Student: This target has a histidine in a helix, in the middle of the antibody's footprint, and I'd like to know what it and its neighbors ask of a binder. The target is a DUF3997 domain-containing protein from Bacteroidaceae, and the binder is an antibody Fv made of VH and VL.
Target sequence: MDFGKSDVYEAGYDEHFILTKNYKEIGNSHTFNKNITEYYIIPVDNAQNHFDAQENYIGPLTKEDFDAKRKELGVSDDITFERL
Starting VH and VL: VH: QVQLKESGPGLVAPSQSLSITCTVSGFSLTSYSVNWVRQPPEKGLEWLGMISRTGSTAYNSALKSRLSITKDNSKSQVFLKMNSLQTDDTARYYCAMTKTNPSFAYWGQGTLVTVSA VL: NIMMTQSPSSLAVSAGEKVTMSCKSSQSLQFGDININFLAWYQQKPGQSPKLLIYWASIRYSGVPDRFTGSGSGTDFTLTINSVQTEDLAVYYCHQDYDGNTFGGGTKLEIK

Structure prediction before any mutation:
Amino acid sequence: MDFGKSDVYEAGYDEHFILTKNYKEIGNSHTFNKNITEYYIIPVDNAQNHFDAQENYIGPLTKEDFDAKRKELGVSDDITFERL
Amino acid sequence: QVQLKESGPGLVAPSQSLSITCTVSGFSLTSYSVNWVRQPPEKGLEWLGMISRTGSTAYNSALKSRLSITKDNSKSQVFLKMNSLQTDDTARYYCAMTKTNPSFAYWGQGTLVTVSA
Amino acid sequence: NIMMTQSPSSLAVSAGEKVTMSCKSSQSLQFGDININFLAWYQQKPGQSPKLLIYWASIRYSGVPDRFTGSGSGTDFTLTINSVQTEDLAVYYCHQDYDGNTFGGGTKLEIK
Repeated sequence: MDFGKSDVYEAGYDEHFILTKNYKEIGNSHTFNKNITEYYIIPVDNAQNHFDAQENYIGPLTKEDFDAKRKELGVSDDITFERL
Repeated sequence: QVQLKESGPGLVAPSQSLSITCTVSGFSLTSYSVNWVRQPPEKGLEWLGMISRTGSTAYNSALKSRLSITKDNSKSQVFLKMNSLQTDDTARYYCAMTKTNPSFAYWGQGTLVTVSA
Repeated sequence: NIMMTQSPSSLAVSAGEKVTMSCKSSQSLQFGDININFLAWYQQKPGQSPKLLIYWASIRYSGVPDRFTGSGSGTDFTLTINSVQTEDLAVYYCHQDYDGNTFGGGTKLEIK
């Protein structure tokens, strides 16, 4: 399953994880609430096949749940986000 | 700072095996993968394979039967072995890695291997 | 296996001119519906190792001059150099790491 047509506005990466920040879609309107961020964590530990990795996404998460999940999974604190 | 340096035999006879060492510094092999890429003279880049932080390997499917990648984490060394060399295996062999980047931000200088009778 | 095709194979321009070069993949490199494409561009000057220019199709690597612009998504990608400098003499390679790793054949840029 794709994790939707969410409006991803920032993403971070290392060879183990992709992290995204998405604006929340308002219904199926293709309109986004830019005051609400939904977070995703996508494990990519086998850097050879990112195609399969998209099936294993974790989210949508609140900021608090994202921070907790990062610690649980051992996501590097060194990942920086790039504006997309 | 991150550095990678390849060391290889220079000249190898056909049908023999190639062994190349990539010595790394500025990061731990227990944290990041290392990739091998080669480039024949005046030609393009060809990915050969990689070894992950945990020691799992992946190889270019066209070359998989001839390749073996191993490492020694404590010595910060990654090893490429290629069997049954032929003259079209003549190339500059690089090790490369991403670290915290999505793509290969770090490359060694490469080592030239010539396969000649 | 994802094939990568670059065009043209070579070109020559005068300093200050705009250059575009194409990279096409046999399969989409886009990560689902998200605008992340697993496509990079490398510059290789004569006698040097490749250097990363662009990752995720459009993000400049640290220290890369802003005259280098990557664009495109899915299967069609472009590297643009807005005002070519003499030090841009190089071969440029695209690279996918969506499924395995594949480099394009390269585009050689010469300065008249």

Tutor: That histidine is the target's His50, counting sequentially along each chain as shown. In the starting model, VL surrounds it: Phe38 packs against it, while Asp97 and Tyr98 hydrogen-bond to it. VH sits nearer the target's Glu15, His16 and Asp45. Structures and outcomes alike are computed, not measured: every effect I report rests on an interface score from a structure prediction model.

Student: Start with VH p.Tyr32Phe plus VL p.Phe38Leu. VH Tyr32, in the first heavy-chain loop, packs on the target's Glu15. VL Phe38, in the first light-chain loop, packs on Ile18 and His50. Is this binder improved by the pair?

Tutor: It appears not; predicted binding is far worse, so the starting design remains the reference. The model finds no reliable placement for this variant, so there are no new contacts to read. Losing the aromatic ring at VL 38 may contribute, but the two mutations can't be separated.

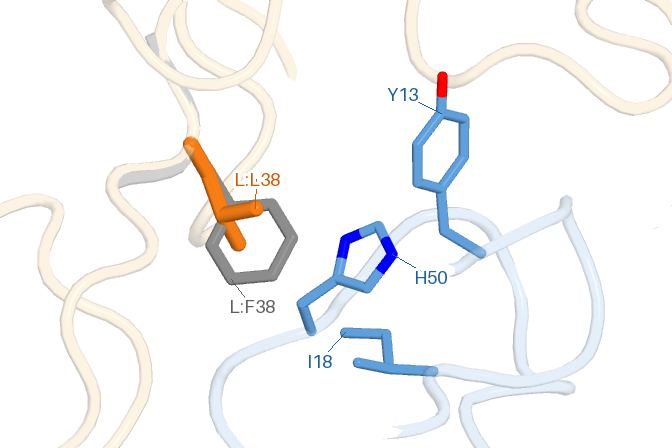
Close-up of VL p.Phe38Leu, with the old side chain in gray, the new one in orange and the target's Tyr13, Ile18 and His50 in blue. Each close-up shows one of several predicted models, with close polar atoms joined by dashes; the description keeps to bonds found in a majority of the models.

Student: Next, three VL mutations: p.Gly32Asn, p.Tyr98Phe and p.Asp99Asn. Gly32 only just reaches the target's Gln54, and Asp99 lies at the edge of Gln48 and Asn49. Tyr98, in the third loop, pairs backbone to backbone with His50 and Phe51, packs on both, and hydrogen-bonds to Gln54. Tighter or looser binding?

Tutor: Tighter, by prediction, and all three carry forward into the reference. Asn32 now packs on Gln54 and hydrogen-bonds to it through its own backbone. Phe98 keeps the backbone pairing and packs on His50, Phe51 and Gln54. Asn99 hydrogen-bonds to Asn49 and packs on Phe51, although VL Gly100 loses its backbone bond to Gln48. A likely reason is that neutral Asn suits this polar edge at least as well as charged Asp, but the gain belongs to the trio.

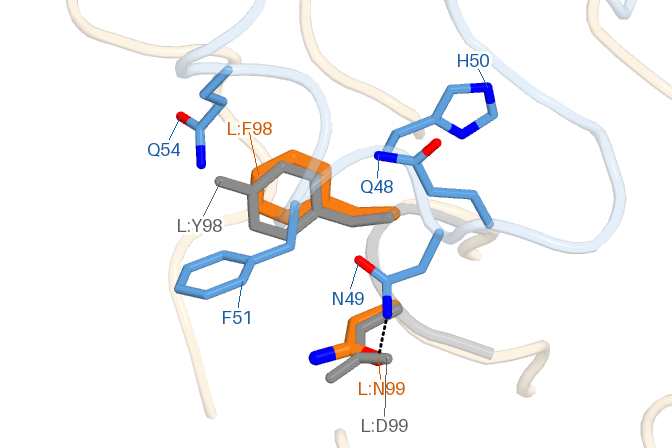
Close-up of VL p.Tyr98Phe and p.Asp99Asn, with the target's Gln48, Asn49, His50, Phe51 and Gln54.

Student: Now VH p.Thr100Ser alone. Thr100, in the third heavy-chain loop, packs on the target's Asp78. Would you expect this to loosen the binder's hold on the target?

Tutor: No, it is predicted to tighten it, and Ser100 joins the reference. The residue leaves Asp78 and makes a backbone hydrogen bond to Tyr13. Serine is smaller than threonine, which may let the loop settle closer to Tyr13.

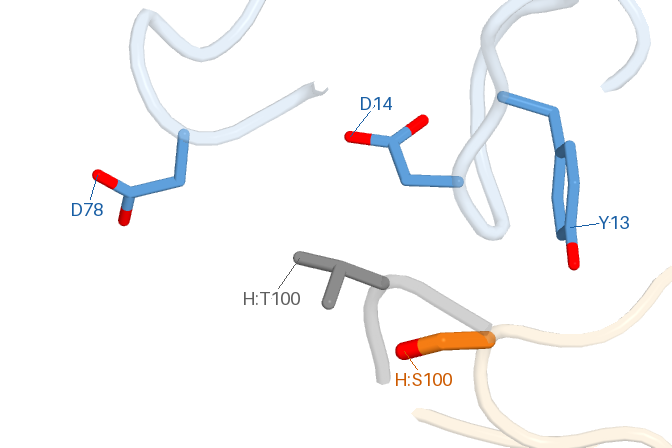
Close-up of VH p.Thr100Ser, with the target's Tyr13, Asp14 and Asp78.

Student: Then VL p.Ile36Leu with VL p.Asp97Gly. Ile36 packs on the target's Thr20, and Asp97 offers a backbone hydrogen bond to His50. Is the binder improved?

Tutor: It appears not; the prediction is about level, and the reference is unchanged. Leu36 packs on Val8 instead, Gly97 keeps the bond to His50, and VL Trp56 picks up Leu84. That fits the chemistry: one greasy side chain replaces another, and the bond at 97 never needed a side chain.

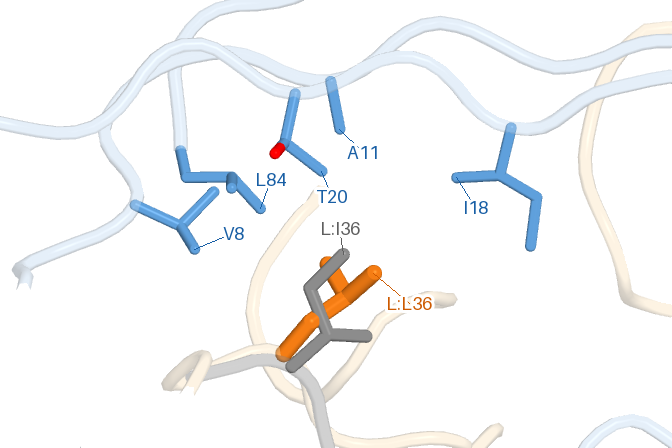
Close-up of VL p.Ile36Leu, with the target's Val8, Ala11, Ile18, Thr20 and Leu84.

Student: Try VL p.Asp97Gly again, this time with VH p.Pro102Gly. Asp97 still has its backbone bond to His50, and Pro102 packs on the target's Tyr13. Tighter or looser?

Tutor: Tighter, as predicted, and both mutations enter the reference. The two glycines themselves do little more than approach His50. The gains are nearby in VH: Arg53 hydrogen-bonds to the backbone of Glu15, Lys99 packs on Tyr13, and the Ser100 side chain bonds to the backbone of Asp14. In exchange, Ser33 loses its bond to Glu15 and Arg53 its packing on His16. Perhaps flexible glycine at 102 lets the loop rearrange. The level result for Gly97 with Leu36 points the same way, without proving it.

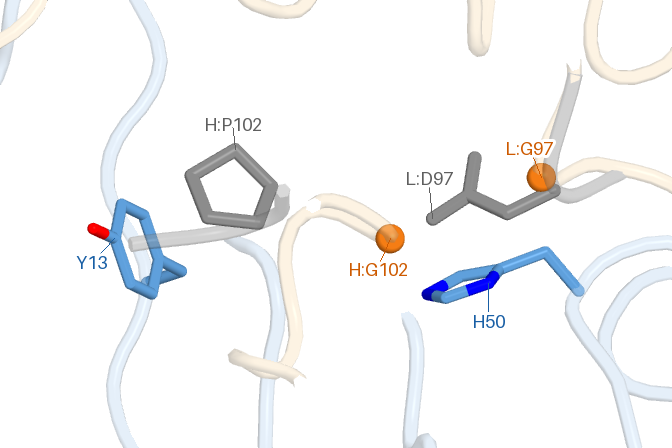
Close-up of VL p.Asp97Gly and VH p.Pro102Gly, with the target's Tyr13 and His50.

Student: What about VL p.Asp33Ile with VL p.Phe38Gly? Asp33 merely approaches the target's Ser6, while Phe38 packs on Ile18 and His50. Would you expect the pair to loosen the hold?

Tutor: Yes, it is predicted to loosen it greatly, and the reference stands. The model can't place this variant dependably, so the contacts don't explain the result. Glycine has no side chain to fill the space of Phe38, which is a plausible part of the cause, though Ile33 could share it.

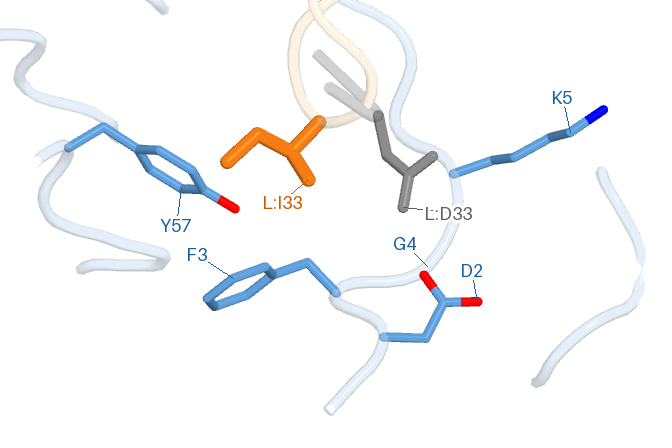
Close-up of VL p.Asp33Ile, laid onto the earlier design's pose, with the target's Asp2, Phe3, Gly4, Lys5 and Tyr57.

Student: Consider VH p.Ser100Tyr with VL p.Phe38Met. Ser100 now bonds to the backbone of the target's Asp14, packs on Glu15, and makes a backbone bond to His50. Phe38 packs on Ile18 and His50. Is the binder improved?

Tutor: It appears not; predicted binding falls a long way, and the reference is kept. Again the predicted placement is too uncertain to yield contacts. Tyrosine is much bulkier than serine and may not fit beside Asp14 and Glu15, but methionine at 38 is an equal suspect.

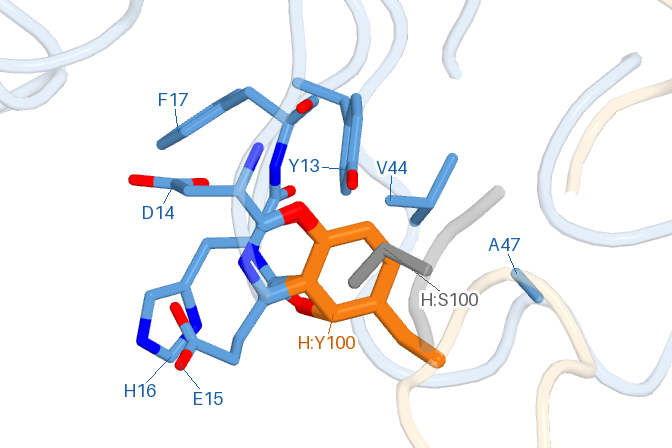
Close-up of VH p.Ser100Tyr, with the target's Tyr13, Asp14, Glu15, His16, Phe17, Val44 and Ala47.

Student: Next, VL p.Phe31Val and VL p.Trp56Arg. Phe31 packs on the target's Ile42, Ala53, Gln54 and Tyr57. Trp56, in the second light-chain loop, packs on Ala11, Tyr13 and Ile18. Tighter or looser?

Tutor: Looser, and by a wide margin in the prediction; neither mutation is carried forward. No trustworthy pose comes back. The pair removes two large aromatic side chains from mostly greasy surroundings and adds a charge, which probably costs packing. Which loss matters more is unknown.

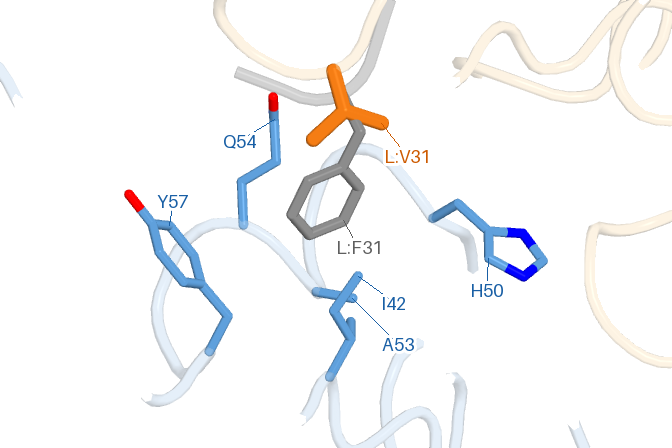
Close-up of VL p.Phe31Val, laid onto the earlier design's pose, with the target's Ile42, His50, Ala53, Gln54 and Tyr57.

Student: VH p.Ser100Gln with VL p.Ser58Ile, then. Ser100 has its bonds to Asp14 and His50 and its packing on Glu15; VL Ser58 is only near the target's Leu84. Would you expect a looser hold?

Tutor: Yes, much looser by prediction, so the reference doesn't change. Yet Gln100 looks busy: it packs on Asp14, Glu15 and Val44, bonds to the backbone of Glu15, and keeps its backbone bond to His50. Ile58 gains nothing. Elsewhere, VH Tyr32 leaves Glu15, VL Tyr55 leaves Tyr13, and VL Ile59 leaves Glu82. The larger glutamine may be pushing neighbors out of place.

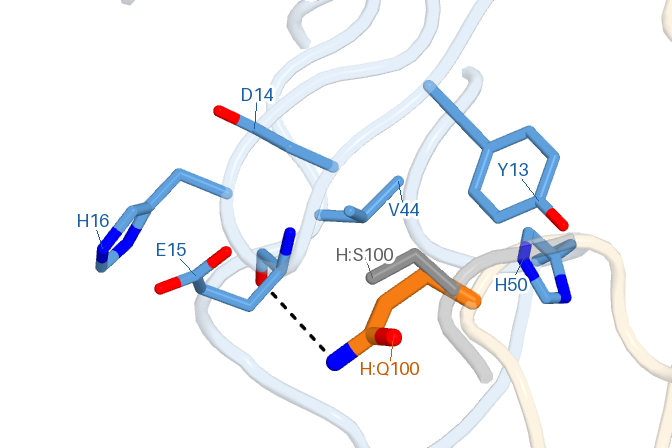
Close-up of VH p.Ser100Gln, with the target's Tyr13, Asp14, Glu15, His16, Val44 and His50.

Student: And VH p.Ser100Ile with VL p.Ile59Arg? Ser100 has the same contacts as before, and Ile59 packs on the target's Glu82 and Leu84. Is this an improvement?

Tutor: It appears not; predicted binding is far worse, and the reference holds. Arg59 does what its charge suggests, forming a salt bridge with Glu82 and bonding to the backbone of Arg83. But Ile100 only packs on Tyr13, and VH Lys99 and Asn101 both lose their contacts with that tyrosine. Isoleucine's side chain can't hydrogen-bond, so the serine's bond to Asp14 has no replacement, which may outweigh the new salt bridge.

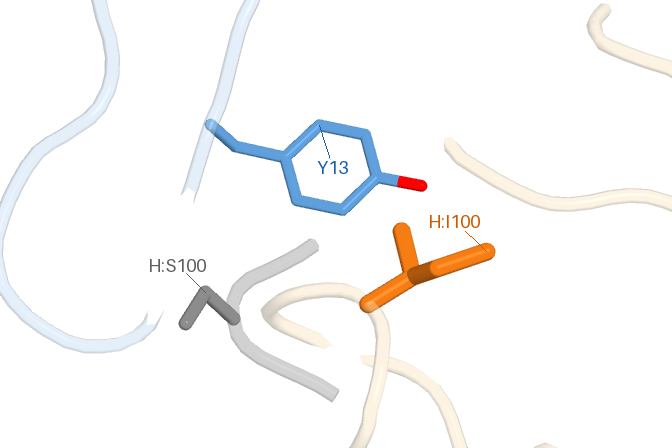
Close-up of VH p.Ser100Ile, with the old binder laid onto the new pose and the target's Tyr13.

Student: VH p.Gly102Val on its own: Gly102 just comes near His50. Tighter or looser?

Tutor: Looser, and the predicted drop is large; Gly102 stays in the reference. Val102 merely nears Tyr13, but the whole pose shifts. VH Arg53 swaps its salt bridge with Asp45 for one with Asp14 and loses its bond to the Glu15 backbone, while Tyr32 leaves Glu15. Valine is bulkier and stiffer than glycine, so the loop probably can't keep its earlier shape.

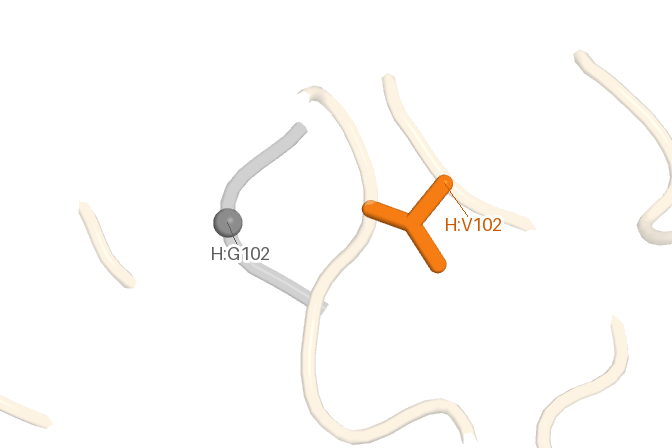
Close-up of VH p.Gly102Val, with the old binder laid onto the new pose and no target residue near enough to be drawn.

Student: Back to the first light-chain loop: VL p.Asp33Gln with VL p.Asn35Ser. Asp33 only approaches Ser6, and Asn35 lies loosely near Ser6, Val8 and Leu84. Would you expect the pair to loosen the hold?

Tutor: No, it is predicted to tighten it, and both become part of the reference. Gln33 hydrogen-bonds to the target's Tyr57; Ser35 packs on Ser6 and bonds to Asp7. Nearby, the Asn32 side chain now bonds to Gln54, and Ile34 makes a backbone bond to Asn22. Neutral polar side chains seem to suit this stretch, though the pair shares the credit.

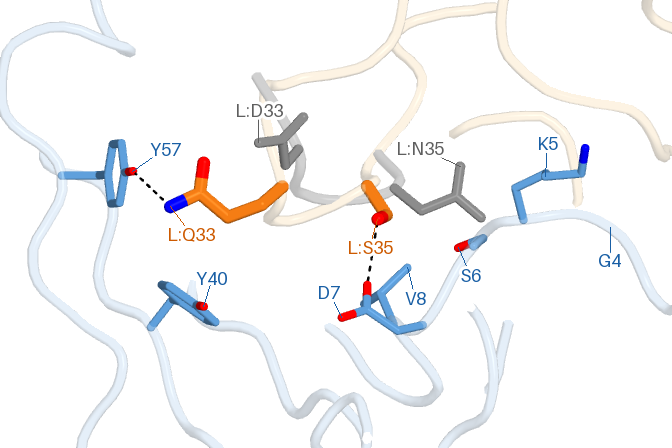
Close-up of VL p.Asp33Gln and p.Asn35Ser, with the target's Gly4, Lys5, Ser6, Asp7, Val8, Tyr40 and Tyr57.

Student: VL p.Asn32Phe with VL p.Ile59Leu next. Asn32 packs on Gln54 and bonds to it through both backbone and side chain; Ile59 packs on Glu82 and Leu84. Is the binder improved?

Tutor: It appears not; the prediction is far worse, and the reference remains. Phe32 keeps the packing and the backbone bond but can't replace the side-chain bond. Leu59 holds Leu84 and drops Glu82, and Gln33 packs on Tyr57 without bonding to it. Lost polar contacts are a reasonable explanation, but the two mutations aren't separated.

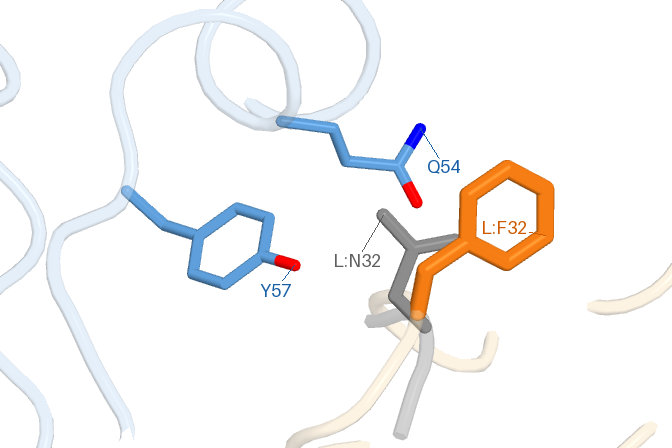
Close-up of VL p.Asn32Phe, with the target's Gln54 and Tyr57.

Student: VL p.Ser35Thr with VL p.Ser58Met? Ser35 packs on Ser6 and bonds to Asp7; Ser58 sits just within reach of Leu84. Tighter or looser?

Tutor: Looser, a plain predicted loss rather than a huge one, and the reference is unaltered. Thr35 bonds to the backbone of Val8 instead of to Asp7, and Met58 gains packing on Leu84. Meanwhile Gln33 loses Tyr57 and Ile34 loses its bond to Asn22. Threonine's extra methyl group may disturb the loop, though Met58 could also be to blame.

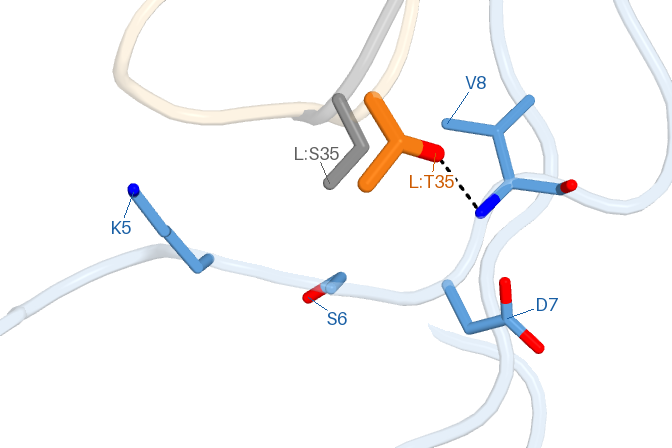
Close-up of VL p.Ser35Thr, with the target's Lys5, Ser6, Asp7 and Val8.

Student: Suppose VL p.Phe98Tyr is made alone. Phe98 pairs with the backbone of His50 and Phe51 and packs on both, and on Gln54. Would you expect that to loosen the hold?

Tutor: Yes, considerably, according to the prediction, so Phe98 stays. Tyr98 keeps the backbone pairing and gains a hydrogen bond to Gln54. However, Asn32 loses its side-chain bond to that same glutamine, Gln33 loses its bond to Tyr57, and Phe31 no longer packs on Tyr57. The tyrosine hydroxyl may be competing with Asn32 for Gln54.

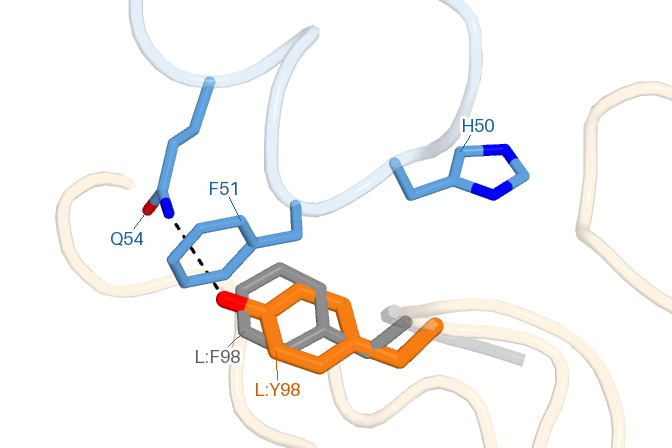
Close-up of VL p.Phe98Tyr, with the target's His50, Phe51 and Gln54.

Student: And VL p.Gln33Leu with VL p.Asn99Pro? Gln33 bonds to Tyr57; Asn99 bonds to Asn49 and packs on Phe51. Is the binder improved?

Tutor: It appears not; predicted binding is far worse, and the reference is retained. The binder adopts a different pose. Leu33 packs on Lys5, Ile42, Gln54 and Tyr57 and makes a backbone bond to Gln54, while Pro99 packs on Gln48. Neither new side chain can hydrogen-bond, so the polar contacts with Tyr57 and Asn49 are gone, a likely but unseparated cause.

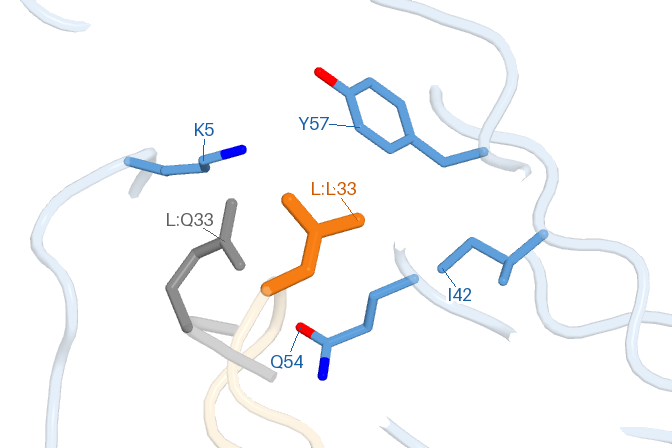
Close-up of VL p.Gln33Leu, with the old binder laid onto the new pose and the target's Lys5, Ile42, Gln54 and Tyr57.

Student: So which design ends up best overall?

Tutor: The reference that came out of VL p.Asp33Gln with p.Asn35Ser. It also carries VL p.Gly32Asn, p.Asp97Gly, p.Tyr98Phe and p.Asp99Asn, and VH p.Thr100Ser and p.Pro102Gly. It is predicted to bind far better than the starting design; whether it truly binds is unknown.
Best VH and VL: VH: QVQLKESGPGLVAPSQSLSITCTVSGFSLTSYSVNWVRQPPEKGLEWLGMISRTGSTAYNSALKSRLSITKDNSKSQVFLKMNSLQTDDTARYYCAMTKSNGSFAYWGQGTLVTVSA VL: NIMMTQSPSSLAVSAGEKVTMSCKSSQSLQFNQISINFLAWYQQKPGQSPKLLIYWASIRYSGVPDRFTGSGSGTDFTLTINSVQTEDLAVYYCHQGFNGNTFGGGTKLEIK

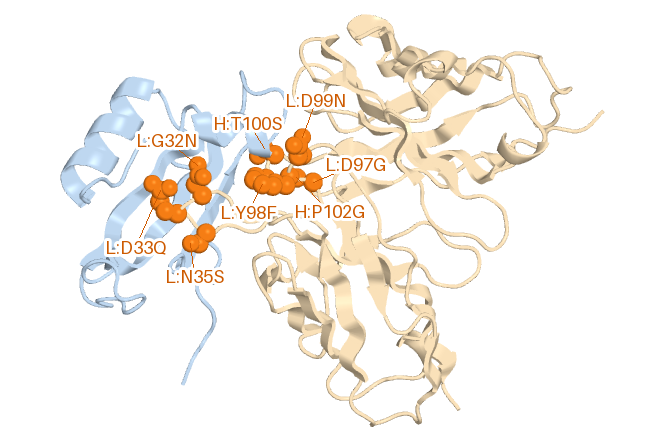
The whole final complex, with the target in pale blue, the binder in pale orange and the side chains that differ from the start as orange spheres.

Student: What, then, does this target want from a binder?

Tutor: Around His50, the predictions favor aromatic packing from VL. Phe98 is the clearest case, since changing it to tyrosine alone costs a lot. Phe38 looks important too: leucine, glycine and methionine all appear in failed variants, though always beside another mutation. Phe31 and Trp56 cover greasy patches, but were only tested together.

Along the first light-chain loop, near Gln54, Tyr57 and Asp7, the predictions favor neutral polar side chains: Asn32, Gln33 and Ser35. Greasy replacements at 32 and 33, and threonine at 35, come out worse, each in a pair. Asn99 plays a similar polar role beside Asn49.

In the third heavy-chain loop, small is favored. Serine beats threonine at 100 in a clean comparison, while tyrosine, glutamine and isoleucine sit in losing pairs. Glycine at 102 clearly outranks valine. VH Arg53 was never mutated, but its modelled salt bridge with Asp45 makes it worth keeping.

What to avoid is bulk in that heavy-chain loop, and trusting a new contact by itself. Arg59 gained a salt bridge and Tyr98 a hydrogen bond, yet both variants were predicted to be far worse. Check what the neighbors lose before counting what a mutation gains.